Interviewer: The target is a cupin from Streptomyces.

Target sequence: MNIINPSEDRTIKTASAVMYGLAAPSQGSEQVATWKVSVIDGGESPVHVIDKDQIWMPIAGSFEFTVDGETEQISAGQALVVPAGSVRQFRSTGQPLEALVAMQAGALVSIPGTEGANPIPWAV

Starting binder: MKYKSNEELLADLQKMSKEMPQEEFEERAVKAVEDFGIEKLNSRLRWMLHFLGIDKKIRRLFR

Computed backbone of the complex, before any changes:
Amino acid sequence: MNIINPSEDRTIKTASAVMYGLAAPSQGSEQVATWKVSVIDGGESPVHVIDKDQIWMPIAGSFEFTVDGETEQISAGQALVVPAGSVRQFRSTGQPLEALVAMQAGALVSIPGTEGANPIPWAV
Amino acid sequence: MKYKSNEELLADLQKMSKEMPQEEFEERAVKAVEDFGIEKLNSRLRWMLHFLGIDKKIRRLFR
């Protein structure tokens, strides 16, 4: 049994968000990776592709998610499945925003128009 | 001060990102990447530049 505490060395700040690594392979979860994301109003991700399913579970605020050209909003109490292989981008839609994310461990991220696929640094 | 590897540069960019406001980070990060050499960036670092918000400032990813 492993209780996982927040750690700065597993926290990644992006332009629009802070990603707090939680349970992941480096923390003893060999099959599932989880993290918390905290986004200040108006933040948006790059357009990207991930090769495993992700489940987004907002706990405060709401997200606008565009998946393969379709846009939906999700808010606290809901869950969104973002399928493996989809082209996605998320955006905060006003108000501070927090979500939990779960994903199969070992997922790779790619950016359309850029060569390569890479691990997600807050999920390793 | 010079980075000897992509890994070293990435670690320092991530540290800088947490230590200063985004605008100051972007200014310093662009200089660090340019001094390292845009052509030397591996796919992982190019990927991370999108999330760090500095890819557009690095002259449109000129190989």

Designer: Every structure and binding outcome here is predicted from a modelled interface, not measured.

Interviewer: What does R44N/M48Y do in the binder's third helix?

Designer: It scores below the starting design, which stays as the working design. Neither can be placed reliably on the target, so contacts offer no explanation.

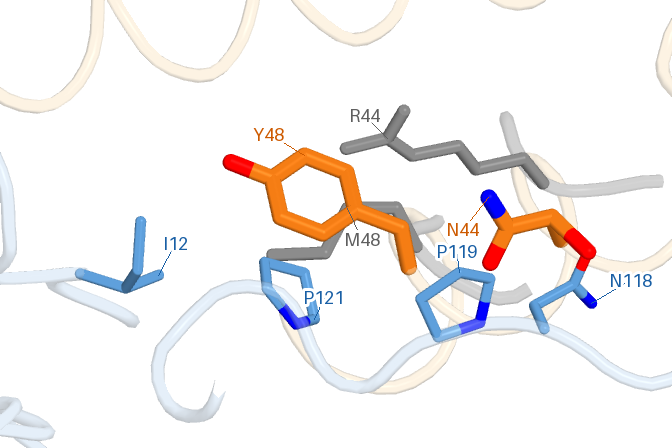
R44N/M48Y near target N118 and P121, with old side chains gray, new ones orange and target residues blue. Each close-up shows one of several predicted models, with close polar atoms joined by dashes; the discussion ignores those that don't recur across predictions.

Interviewer: And G53L, in a binder loop?

Designer: Predicted affinity is higher, and the replacement is kept. The binder now has a credible pose, with its L53 grazing target A15. That contact explains little, though leucine may also restrain a loop that glycine leaves flexible.

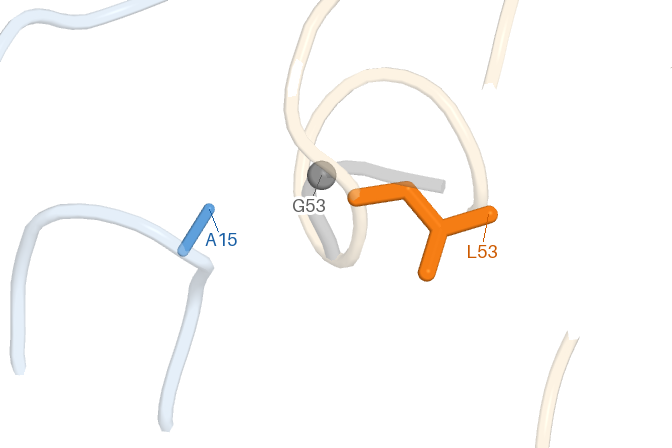
G53L beside target A15.

Interviewer: What about S17R/L52F, in the first and third helices?

Designer: It comes out far behind in the prediction, without a dependable pose. In the working design, binder S17 hydrogen-bonds to the backbone of target K13, and binder L52 brushes target K13, T14 and A15. Either larger side chain might crowd that stretch.

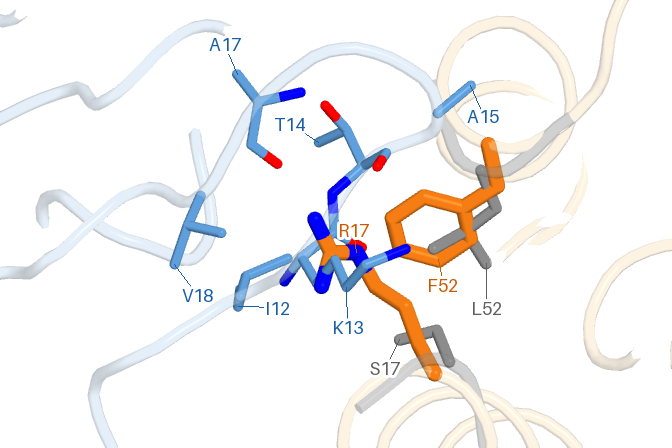
S17R/L52F laid onto the earlier pose, near target K13, T14 and A15.

Interviewer: How does Q22M/L53M fare?

Designer: The modelled interaction gets weaker, and the placement becomes uncertain. Binder Q22, in the second helix, hydrogen-bonds to target K13 and rests against A15. Methionine is a poor substitute in that bond, although the loop replacement may contribute too.

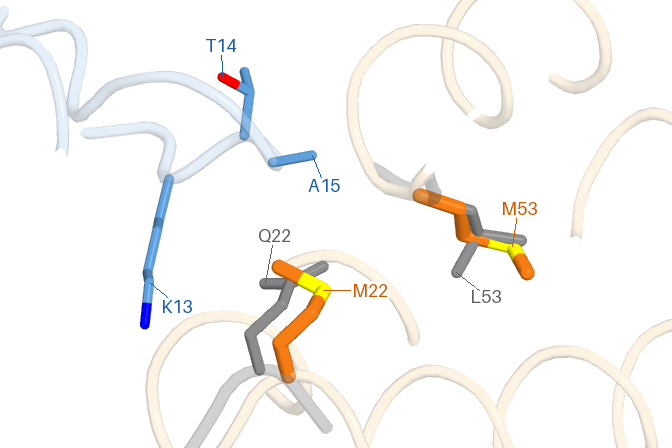
Q22M/L53M near target K13, T14 and A15.

Interviewer: And Q14Y/Q22L?

Designer: This mutant scores far below the working design and has no clear pose. Binder Q14, in the first helix, only skims target I12, so leucine's inability to make Q22's hydrogen bond is a plausible cause. Neither replacement is isolated, however.

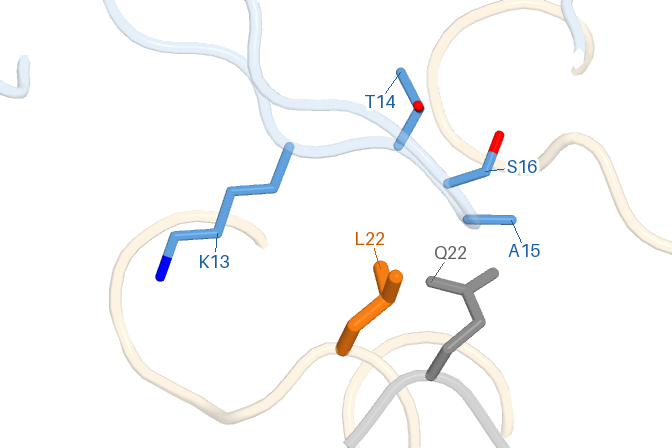
Q22L near target K13 and A15.

Interviewer: What happens with K18D/F51E?

Designer: Predicted affinity is far lower, with no reliable pose. Binder K18, in the first helix, forms a salt bridge with target E8 and hydrogen-bonds to the backbones of E8 and T11. Binder F51, in the third, nestles among target T14, P46, H48, V109 and W122. Aspartate probably repels E8, while glutamate would put charge into a largely nonpolar pocket.

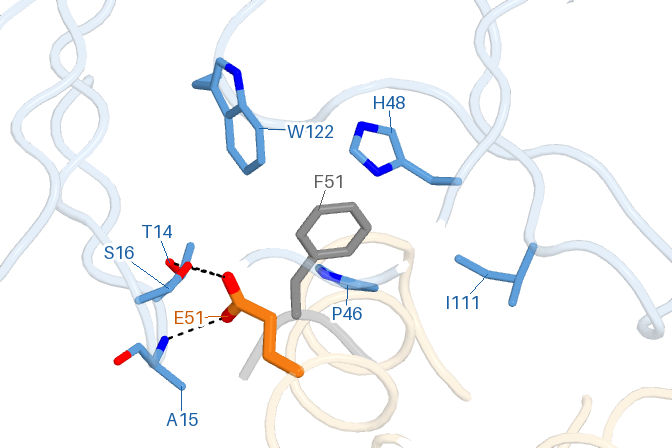
F51E near target T14, P46, H48 and W122.

Interviewer: And K18N/R44T?

Designer: It comes out behind in the prediction, its placement unresolved. Binder R44 has only a glancing contact with target N118, so the likelier cost is that neutral asparagine cannot keep lysine's salt bridge.

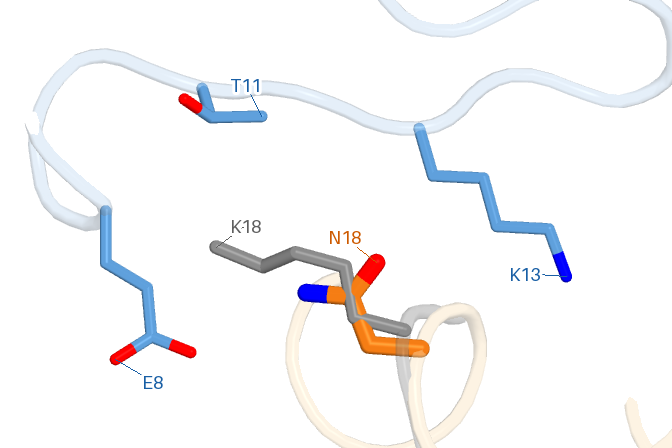
K18N near target E8, T11 and K13.

Interviewer: What does R44E/W47M do in the third helix?

Designer: The modelled interaction gets far stronger, and this becomes the working design. Binder E44 hydrogen-bonds through its backbone to target N118. Binder M47 still lies against target V109 and N118, but gives up tryptophan's hydrogen bond to the V109 backbone and its contacts with I111 and P121. A slimmer, flexible side chain may let the helix settle better, but the gain belongs to the pair.

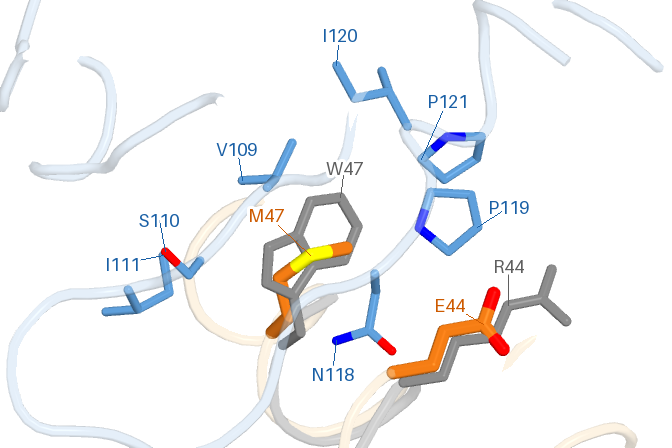
R44E/W47M near target V109, I111, N118 and P121.

Interviewer: How about L52M/L53M?

Designer: It scores far below the working design. Binder M53 sits more firmly against target A15, but binder M52 no longer reaches target T14, and binder S17 loses its hydrogen bond to the target K13 backbone. Closer packing in one spot may disturb the fit nearby.

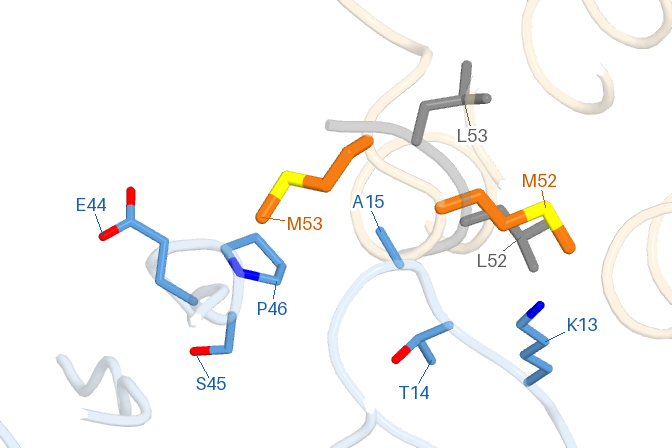
L52M/L53M near target K13, T14 and A15.

Interviewer: And K18R/M48I?

Designer: Predicted affinity is lower. Arginine keeps the salt bridge to target E8 but loses the hydrogen bonds to the E8 and T11 backbones. Binder I48 meets target P121 just as methionine does, which suggests that charge alone is not enough at position 18.

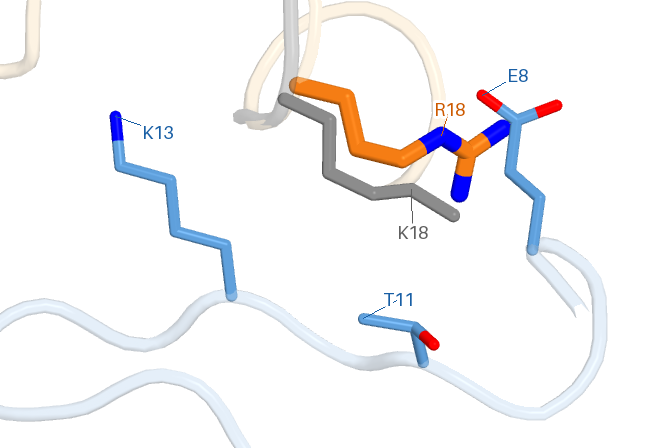
K18R near target E8, T11 and K13.

Interviewer: What comes of K18F/F51D?

Designer: It falls far behind in the prediction and cannot be placed with confidence. Phenylalanine lacks lysine's charge and hydrogen-bond donors, while aspartate replaces a well-packed ring with a small charged group. Either could be costly.

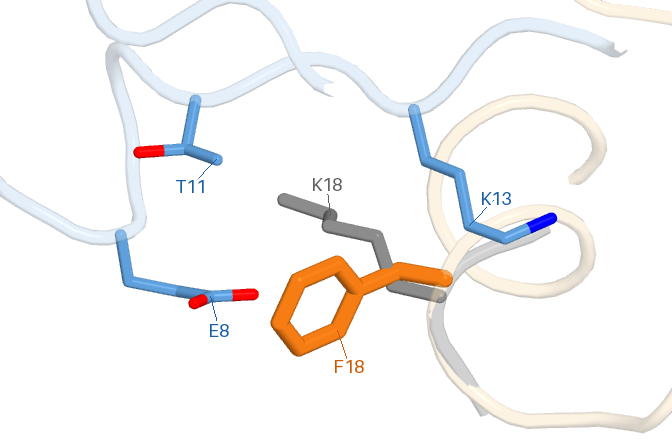
K18F laid onto the earlier pose, near target E8, T11 and K13.

Interviewer: And L45A, in the third helix?

Designer: It scores about level with the working design and is not kept. Neither leucine nor alanine makes lasting contact with the target here, which fits that indifference.

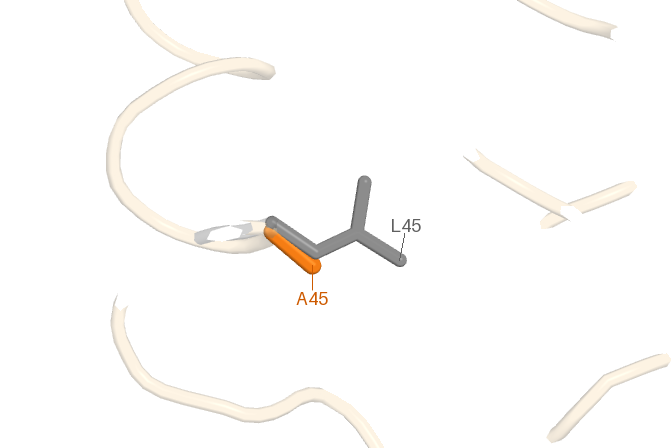
L45A, with no target residue close enough to draw.

Interviewer: What about M47L/F51N?

Designer: The modelled interaction gets far weaker, leaving no trustworthy pose. Leucine keeps binder position 47 hydrophobic, so I suspect asparagine, which is small and polar for the pocket around target V109 and W122.

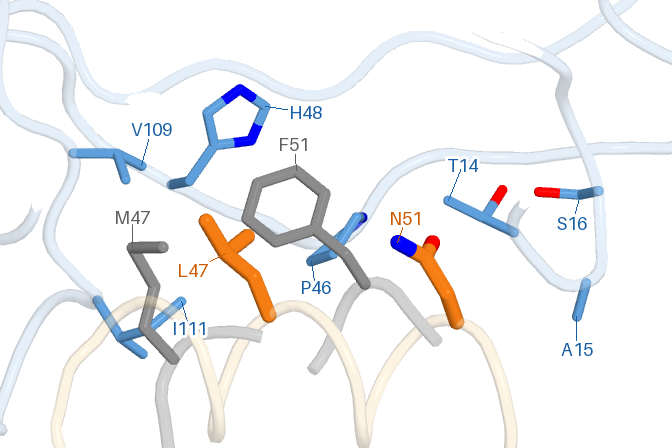
M47L/F51N near target P46, H48 and V109.

Interviewer: And Q22I/F51Q?

Designer: Predicted affinity is far lower, and the pose is uncertain. Isoleucine's side chain cannot hydrogen-bond to target K13, and glutamine lacks phenylalanine's flat, nonpolar face, so both sites probably suffer.

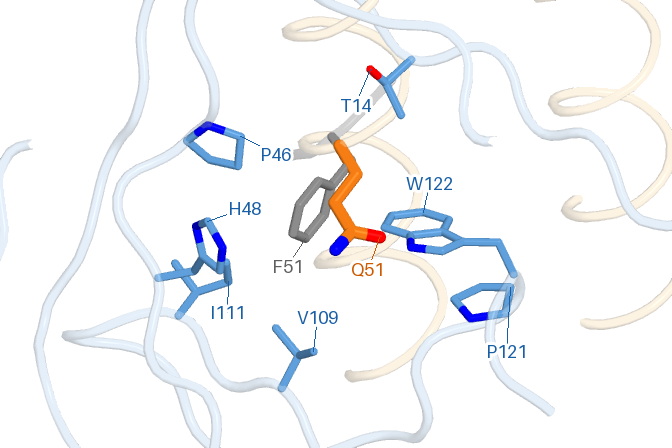
F51Q laid onto the earlier pose, near target P46, H48, V109 and W122.

Interviewer: How does M48I/F51Y compare?

Designer: It scores far below the working design, with no settled pose. M48I also appears alongside K18R, where the pose survives and the loss is smaller, so suspicion falls on tyrosine. The pocket may not accommodate even an added hydroxyl.

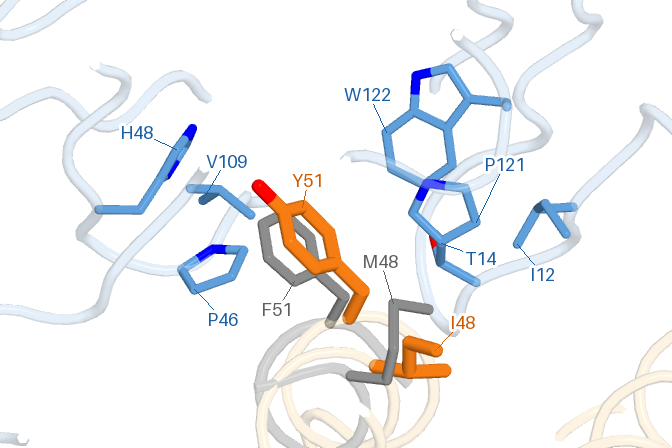
M48I/F51Y near target H48, V109, P121 and W122.

Interviewer: And K18Y/M48W?

Designer: This mutant comes out behind in the prediction. Binder W48 spreads across target V109, P121 and W122, and binder Y18 hydrogen-bonds to target E8. But the salt bridge goes, as do the hydrogen bonds from binder S43 and E44 to target N118. Extra packing apparently does not repay those losses.

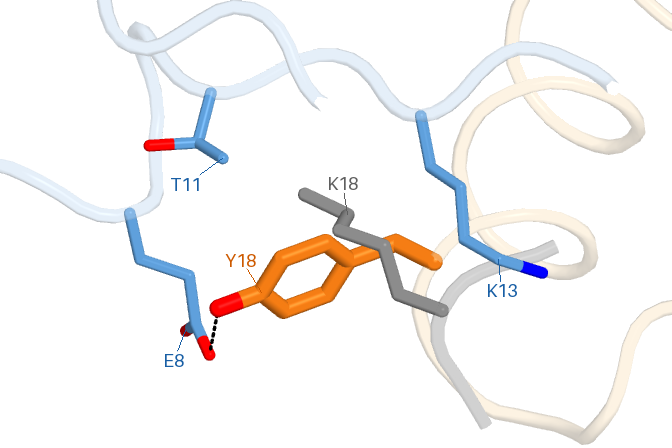
K18Y near target E8, T11 and K13.

Interviewer: What does I38K/I54S do in the binder's loops?

Designer: It comes out ahead in the prediction, and both replacements are kept. Binder position 38 has no persistent target contact either way, and position 54 still just grazes target A15. Elsewhere, binder R46 now rests against target T114. The effect may be indirect, since the replaced residues' own contacts do not explain it.

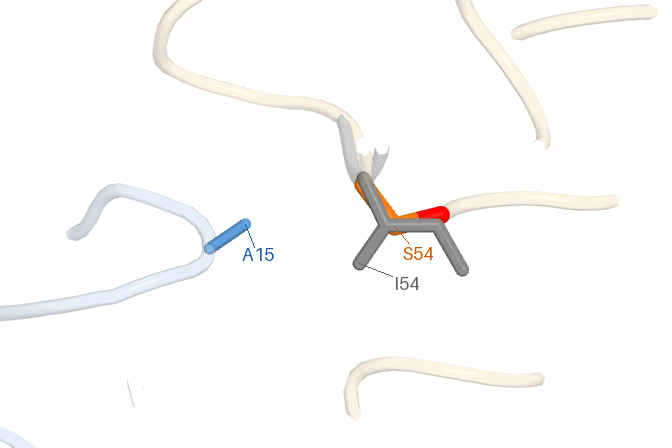
I54S beside target A15.

Interviewer: And K18N/S54L?

Designer: The modelled interaction gets far weaker. Binder N18 hydrogen-bonds to the backbones of target T11 and K13 but loses E8 entirely. Binder L54 presses against target A15, while binder R46 leaves target T114. The missing salt bridge is a likely cost, though either replacement could contribute.

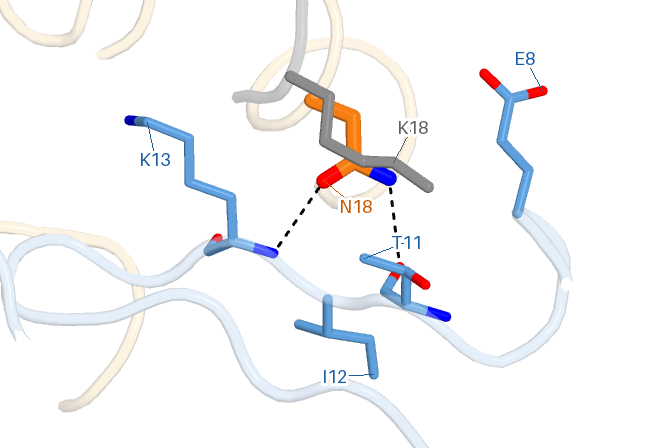
K18N near target E8, T11, I12 and K13.

Interviewer: Which design is best overall?

Designer: The one carrying I38K/R44E/W47M/G53L/I54S. It scores far above the start and has a confidently predicted interface.

Its sequence: MKYKSNEELLADLQKMSKEMPQEEFEERAVKAVEDFGKEKLNSELRMMLHFLLSDKKIRRLFR

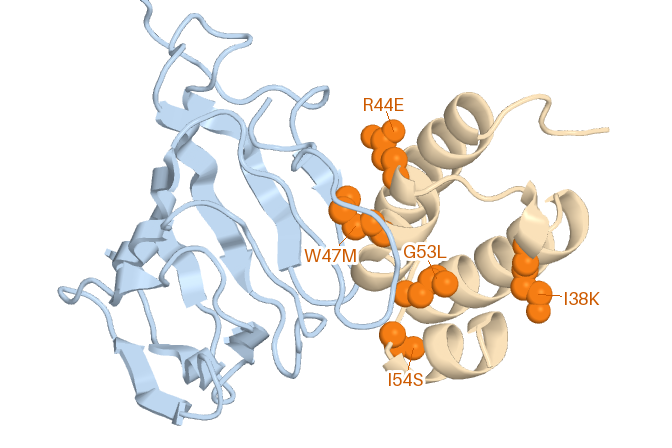
The final complex, with the target pale blue, the binder pale orange and side chains that differ from the start as orange spheres.

Interviewer: What does this target want from a binder?

Designer: The predictions favor phenylalanine at binder position 51, with its ring among target T14, P46, H48, V109 and W122 and its backbone hydrogen-bonded to that of A15. They also favor lysine at binder position 18, which pairs a salt bridge to target E8 with hydrogen bonds to the target backbone. Every mutant altering either position scores lower, though each carries a second replacement.

Around those anchors, they favor hydrogen-bonding side chains: binder S17 and Q22 for target K13, and binder S43 for target N118. Along the binder's third helix, M47, together with E44, suits the surface at target V109 and N118. Binder R46, M48 and H50 cover target T114, P121 and I111, respectively. In the binder's loops, the preference is for L53 and for K38 with S54.

They argue against polar or charged side chains at binder position 51, even tyrosine, against nonpolar ones at 22, and against added packing that comes at the expense of existing hydrogen bonds or the salt bridge.